# Designing a minibinder against an ACT domain-containing protein

The target is an ACT domain-containing protein from Methanonatronarchaeia.

Target sequence: MKLVKQVSVFLKNQPGELARLFKEIDDGGIDVSAFEIAEAGDFGVIRLITPEPERLKQKLGASDYTVSEVRVISINSGDVSRASAILGRSDINIEYAYSACHIDGENRVIMKVDDPEAGLNAIKK

Starting binder sequence: NNYSKKDIKSVIKMAERFAKKNGFDFDASKPLEEIVKQLEEIEKKLKVKSEYLEFYILYLKKALQ

Predicted structure:
Amino acid sequence: MKLVKQVSVFLKNQPGELARLFKEIDDGGIDVSAFEIAEAGDFGVIRLITPEPERLKQKLGASDYTVSEVRVISINSGDVSRASAILGRSDINIEYAYSACHIDGENRVIMKVDDPEAGLNAIKK
Amino acid sequence: NNYSKKDIKSVIKMAERFAKKNGFDFDASKPLEEIVKQLEEIEKKLKVKSEYLEFYILYLKKALQ
Repeated sequence: MKLVKQVSVFLKNQPGELARLFKEIDDGGIDVSAFEIAEAGDFGVIRLITPEPERLKQKLGASDYTVSEVRVISINSGDVSRASAILGRSDINIEYAYSACHIDGENRVIMKVDDPEAGLNAIKK
Repeated sequence: NNYSKKDIKSVIKMAERFAKKNGFDFDASKPLEEIVKQLEEIEKKLKVKSEYLEFYILYLKKALQ
């Protein structure tokens, strides 16, 4: 388990906009390991995990997307029950979570928590 | 193009709803630069970070460029 950077993209909620986003990513030769869509009306947030978060952020920023980065915890899916219990006892809130697959066959879960460093330290014990 | 006049209006309306739900004054009739300043002041007053408020500010700042 480790801290990773998530790239978040503010994207129009209209037909074809996700496909346009992924075409930009594919044109840059950047792999996406996981993503999710957090819908919020006319715009939503696309949350992306990649081996190359700095390249992705730079590529999308240059294409006039509004992007940011967030530190998140990456854990094996088999650890989710234990990690969530530890975070709860540590008074660390889980704001959202989603699944990811790795090329090496490991299933990961991405967790945004209110204190990433404290959360990772708690789970590692 | 992510910064049409229609898109900017939509984001301002989302920001206005956010401000109202959180109990803040917000004047959407002001110029865009002043709209951004209002949202930055709201961000300073919030005790909990908001991903969406951050994006409203970032988006509208890029729209000013």

All structures and outcomes here are computed predictions, not laboratory measurements.

## 1. p.Glu51Ile

Say we engineer p.Glu51Ile into the binder's third helix. Does predicted binding rise, fall or hold?

Result: It falls. In the parent, the best design so far, Glu51 lies against target Val45 and forms a salt bridge with target Arg47. Isoleucine only grazes them and cannot pair with a charge, which probably explains the loss. Binder Tyr52 also loses its hydrogen bond to the backbone of target Ala38.

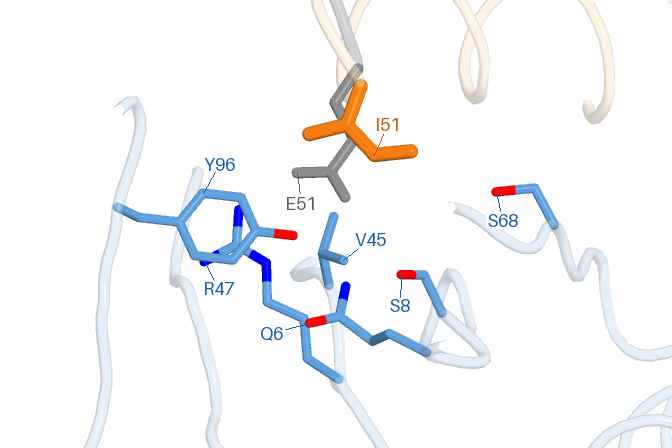
The p.Glu51Ile change near target Val45 and Arg47, with the old side chain gray, the new one orange and target residues blue. These views use one predicted model apiece and draw its polar contacts as dashes; only those that persist from model to model count as bonds in the text.

## 2. p.Glu51Ala

Does p.Glu51Ala hurt the binder's predicted binding?

Result: Yes, it does. Alanine makes no lasting contact with the target. With a large and a small nonpolar replacement both falling short, the acid facing target Arg47 seems to be what matters. Glu51 stays.

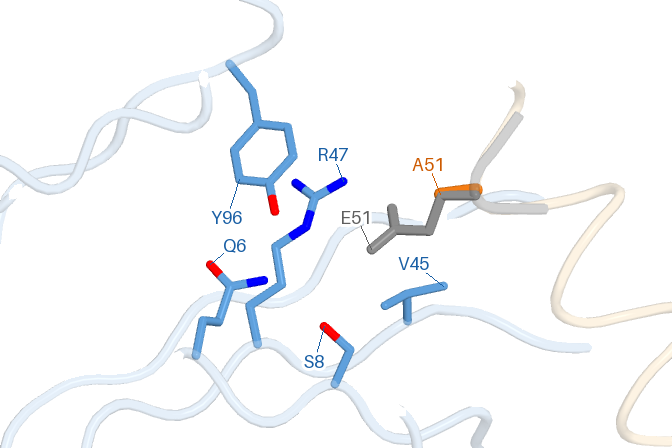
The p.Glu51Ala change with target Ser8, Val45 and Arg47.

## 3. p.Glu54Lys

Is p.Glu54Lys predicted to make the binder stickier toward the target?

Result: No, likely unchanged. Glu54, in the third helix, just brushes target Ser68, and lysine brushes Ser68, Glu69 and Val70. Binder Glu51 gains a hydrogen bond to target Ser8. Position 54 appears too peripheral for its charge to matter, and the parent stands.

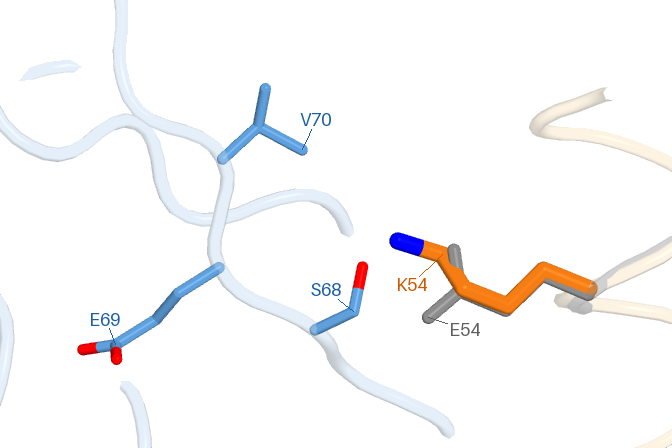
The p.Glu54Lys change with target Ser68, Glu69 and Val70.

## 4. p.Lys62Arg

Should we expect p.Lys62Arg to boost binding?

Result: No, expect no change. Near the end of the third helix, Lys62 hydrogen-bonds to the backbone of target Tyr65. Arginine bonds to the target's Gly61 backbone instead, rests against Asp64 and Thr66, and forms a salt bridge with Asp64. Either long, basic side chain seems to serve, and lysine is kept.

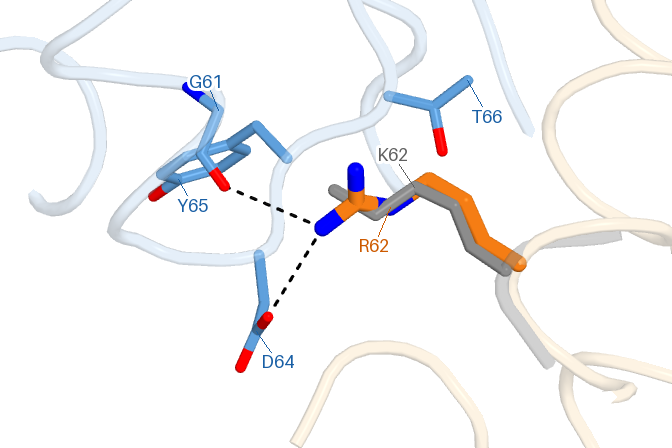
The p.Lys62Arg change with target Gly61, Asp64, Tyr65 and Thr66.

## 5. p.Tyr3Arg

Is the modelled interaction likely to be reinforced by p.Tyr3Arg?

Result: No, likely left as is. Tyr3, in the binder's N-terminal loop, lies against target Asp64 and hydrogen-bonds to its backbone and to Thr66. Arginine keeps those bonds and trades the ring contact for a salt bridge. Binder Asn1 switches from target Lys12 to Ser63, and binder Asn2 lets go of Asp64. Gains and losses may cancel; tyrosine remains.

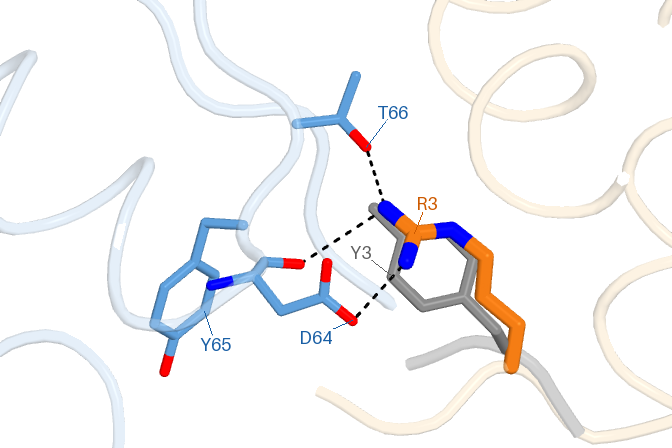
The p.Tyr3Arg change with target Asp64, Tyr65 and Thr66.

## 6. p.Asn2Gln

Is p.Asn2Gln a predicted upgrade over the parent?

Result: Yes, it's an upgrade. Asn2, in the same loop, hydrogen-bonds to the backbone of target Asp64. Glutamine bonds to the target's Lys12 backbone and Glu17, and nestles against Lys12 and Tyr65. One extra methylene plausibly brings the amide within reach of these partners. This candidate becomes the parent.

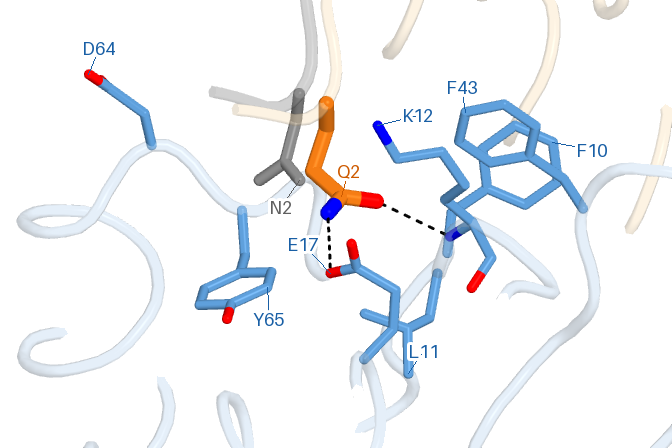
The p.Asn2Gln change with target Lys12, Glu17, Asp64 and Tyr65.

## 7. p.Tyr56Met

Say we introduce p.Tyr56Met. Is that a predicted gain, a loss or no real change?

Result: A loss. Tyr56, in the third helix, presses against target Phe10, which methionine hardly reaches. Binder Met14 picks up contact with Phe10, while binder Tyr52 loses its bond to the target's Ala38 backbone. A rigid ring probably covers Phe10 better than a flexible chain does.

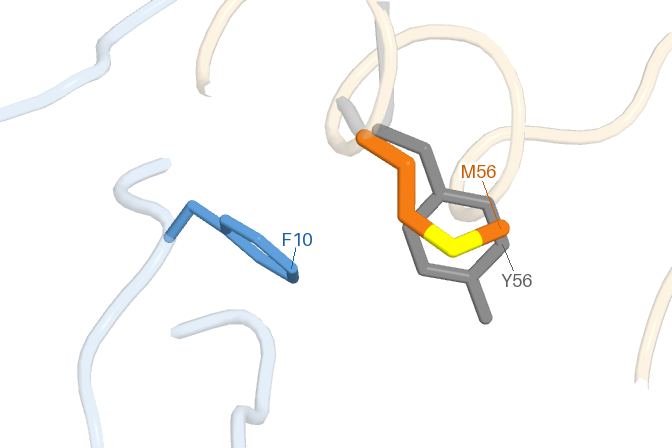
The p.Tyr56Met change with target Phe10.

## 8. p.Asn1Lys

Does p.Asn1Lys hurt binding in the prediction?

Result: Yes, it hurts. The backbone of binder Asn1 hydrogen-bonds to target Lys12, whereas Lys1 only skims that residue. Binder Gln2 also loses its hold on target Lys12 and Glu17. Added positive charge near Lys12 may unsettle the loop.

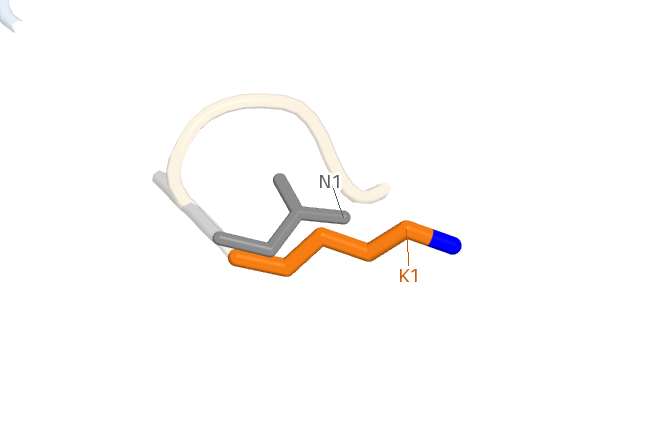
The p.Asn1Lys change, with no target residue close enough to be drawn.

## 9. p.Tyr3Thr

Is p.Tyr3Thr expected to make the binder stickier?

Result: No, likely less sticky. Threonine keeps none of tyrosine's contacts with target Asp64 and Thr66, and binder Asn1 and Gln2 lose their hydrogen bonds to target Lys12. New contacts from the third helix do not compensate. Threonine is probably too short to anchor the loop.

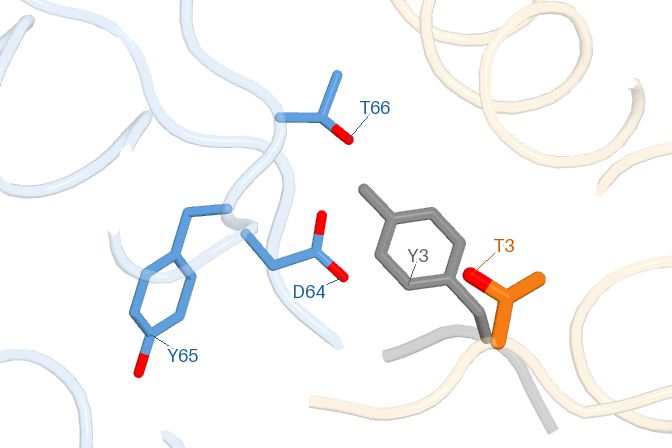
The p.Tyr3Thr change with target Asp64, Tyr65 and Thr66.

## 10. p.Leu58Ile

Should we expect a boost in binding from p.Leu58Ile?

Result: No, expect a steep decline. Leu58, in the third helix, lightly touches target Thr66, Val67 and Ser68, and isoleucine settles against Thr66. Binder Gln2 loses contact with target Tyr65, and binder Tyr3 its bond to the target's Asp64 backbone. These shifts hardly explain so large a drop, though isoleucine's β-branching may suit the helix poorly.

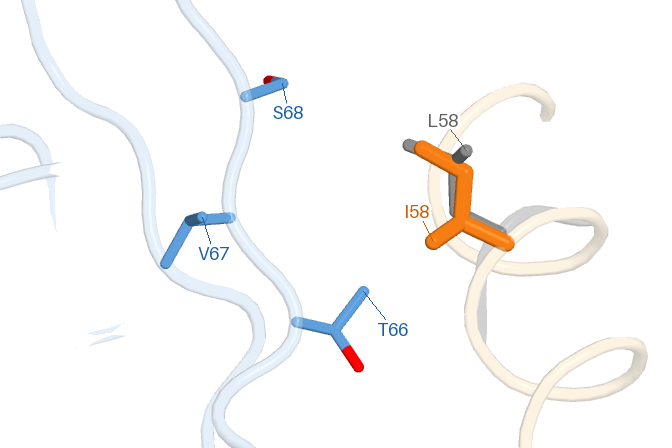
The p.Leu58Ile change with target Thr66, Val67 and Ser68.

## 11. p.Tyr3Phe

Is p.Tyr3Phe predicted to reinforce the interaction?

Result: Yes, likely reinforced. Phenylalanine gives up tyrosine's hydrogen bonds to target Asp64 and Thr66 but still lies against Asp64. Binder Lys62 gains a bond to the backbone of target Ser63. The ring seems to be the useful part, perhaps because a hydroxyl must shed water to bond here. This candidate, carrying Gln2 and Phe3, becomes the parent.

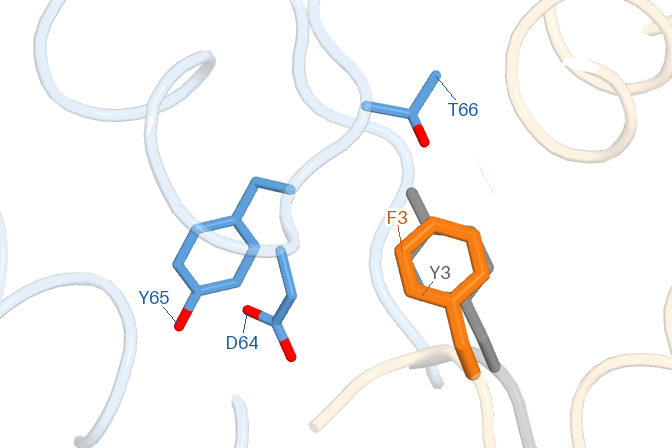
The p.Tyr3Phe change with target Asp64, Tyr65 and Thr66.

## 12. p.Asp7Asn

Is p.Asp7Asn an upgrade in predicted binding?

Result: No, it's a downgrade. Asp7, in the first helix, sits against target Lys12 and Phe43 and forms a salt bridge with Lys12. Asparagine keeps the packing but not the bridge, and binder Asn1 and Gln2 lose their hydrogen bonds to Lys12, Gln2 also releasing target Glu17. The acid may hold Lys12 in position for the loop.

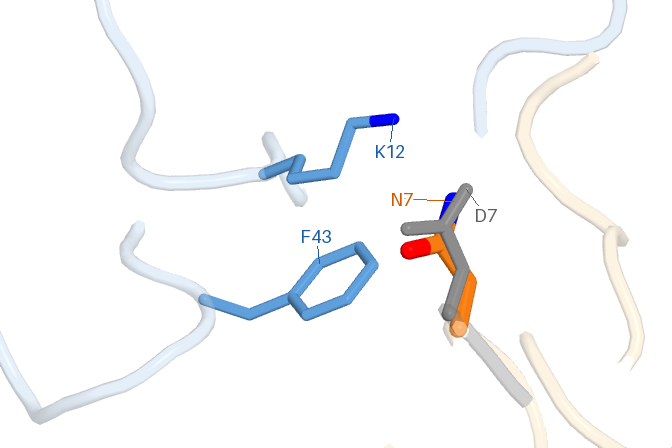
The p.Asp7Asn change with target Lys12 and Phe43.

## 13. p.Phe55Leu

Say we make p.Phe55Leu. Does the model give a gain, a loss or no real change?

Result: No real change. From the third helix, Phe55 spreads over the target's strands at Ser8 to Phe10, Val45 and Thr66 to Ser68. Leucine retains Phe10, Val45, Thr66 and Val67, while binder Glu51 gains hydrogen bonds to target Gln6 and Ser8. Covering the middle of this patch is apparently enough. Phe55 is retained.

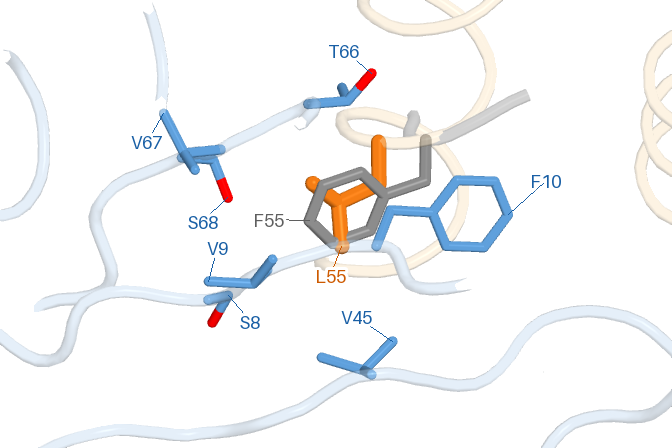
The p.Phe55Leu change with target Phe10, Val45, Thr66 and Val67.

## 14. p.Lys21Glu

Does p.Lys21Glu hurt modelled binding?

Result: No, it is essentially unchanged. Neither side chain at this first-helix position keeps in touch with the target, so the charge reversal presumably goes unfelt. Binder Lys62 loses its packing against target Asp64 at no evident cost. The parent stands.

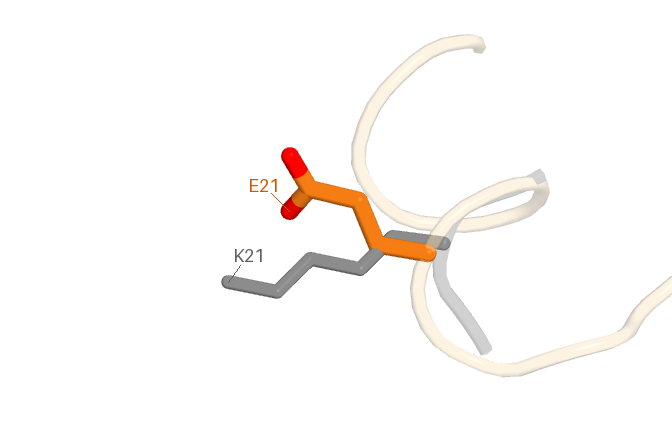
The p.Lys21Glu change, with no target residue near enough to be drawn.

## 15. p.Met14Asn

Is p.Met14Asn predicted to make the binder stickier?

Result: No, likely far less sticky. Met14, in the first helix, leans on target Phe43, while asparagine only grazes Asp42 and Phe43. Binder Lys62 also loses its bond to the target's Ser63 backbone. A short polar amide is probably a poor partner for the ring, and may weaken the helix too.

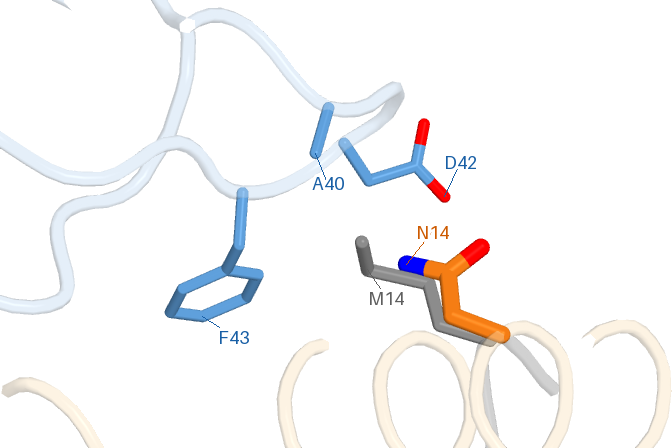
The p.Met14Asn change with target Ala40, Asp42 and Phe43.

## 16. p.Phe3Leu

Should we expect p.Phe3Leu to boost binding?

Result: No, expect a large decline. Leucine does not maintain the ring's contact with target Asp64. Binder Gln2 slips off target Tyr65, and binder Tyr52 off target Phe10. Hydrophobicity alone seems insufficient here; reach and a flat face may both count.

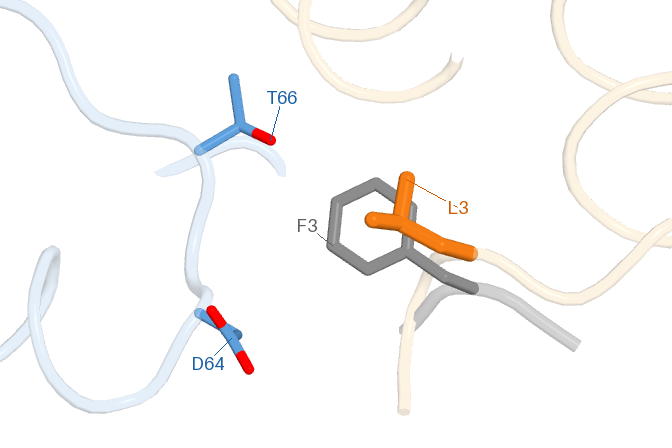
The p.Phe3Leu change with target Asp64 and Thr66.

## 17. p.Phe3Lys

Is the predicted interaction reinforced by p.Phe3Lys?

Result: No, it is badly undermined. Lysine replaces the ring contact with a salt bridge to target Asp64, but binder Asn1 and Gln2 lose their hydrogen bonds to target Lys12, and Gln2 its bond to target Glu17. Arginine matched tyrosine earlier, perhaps because its flat guanidinium group can partly stand in for a ring. Charge alone apparently cannot.

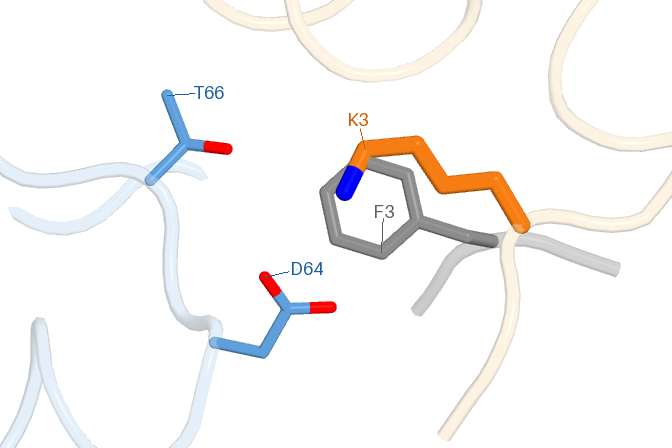
The p.Phe3Lys change with target Asp64 and Thr66.

## 18. p.Tyr52Trp

Is p.Tyr52Trp a predicted upgrade over the parent?

Result: No, it's a sideways move. Tyr52, in the third helix, rests on target Phe10 and Val45. Tryptophan keeps both and extends to the target's Ala38, Glu39, Ala40 and Gly44. There seems to be room for the larger ring but little reward, and tyrosine stays.

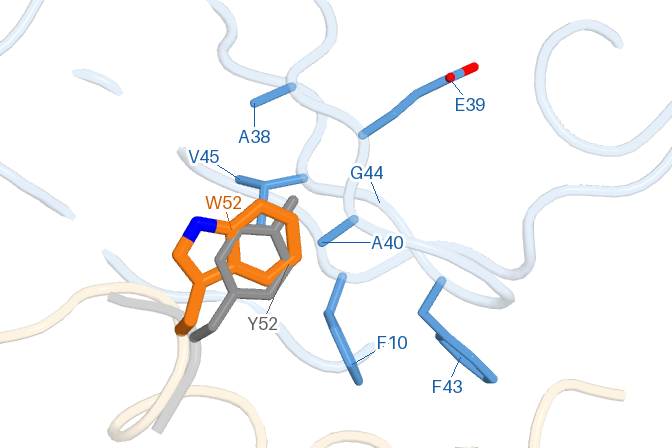
The p.Tyr52Trp change with target Phe10, Ala38, Glu39, Ala40, Gly44 and Val45.

## 19. p.Lys62Asn

Say we engineer in p.Lys62Asn. Predicted gain, loss or no real change?

Result: A loss. In this parent, Lys62 lies against target Asp64 and hydrogen-bonds to the target backbone at Gly61, Ser63 and Tyr65. Asparagine bonds only to Thr66, and binder Asn1 and Gln2 lose their hydrogen bonds to target Lys12. Since arginine was tolerated, length and positive charge probably matter here.

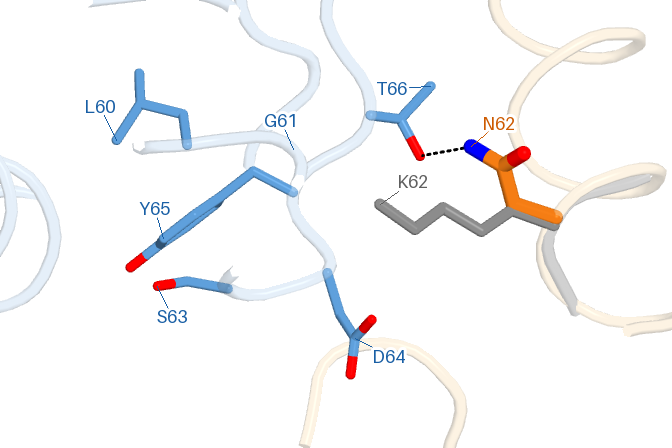
The p.Lys62Asn change with target Gly61, Ser63, Asp64, Tyr65 and Thr66.

## What does this target want from a binder?

The best design is candidate 11, p.Asn2Gln+p.Tyr3Phe. It is predicted to bind far better than the start, with a confidently modelled interface.

Final binder sequence: NQFSKKDIKSVIKMAERFAKKNGFDFDASKPLEEIVKQLEEIEKKLKVKSEYLEFYILYLKKALQ

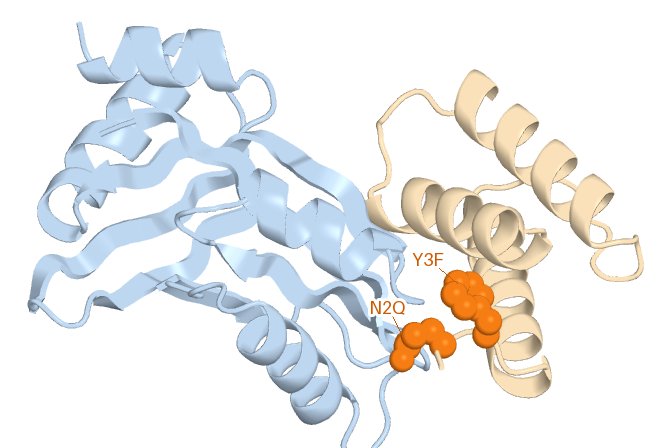
The final complex, with the target pale blue, the binder pale orange and the side chains that differ from the start as orange spheres.

The predictions favor hydrophobic cover over the target's Phe10, Phe43 and Val45. Binder Met14 and the ring of Tyr56 appear important, position 55 accepts phenylalanine or leucine, and position 52 tyrosine or tryptophan. Binder Val11 and Tyr59 also contact this patch but were not varied.

Around it, they favor acids at binder positions 7 and 51, facing target Lys12 and Arg47, and a long basic residue at 62, beside the target's Asp64 loop. The binder's N-terminal loop does best with Asn1, Gln2 reaching target Lys12 and Glu17, and Phe3 against target Asp64. Binder positions 21 and 54 tolerate charge reversal.

The predictions argue against neutralizing either acid, placing asparagine at 14 or 62, methionine at 56, isoleucine at 58 or lysine at 1, and replacing the ring at 3 with threonine, leucine or lysine. A new salt bridge or a wider footprint does not by itself improve predicted binding, and many declines coincide with the N-terminal loop losing its hold on target Lys12.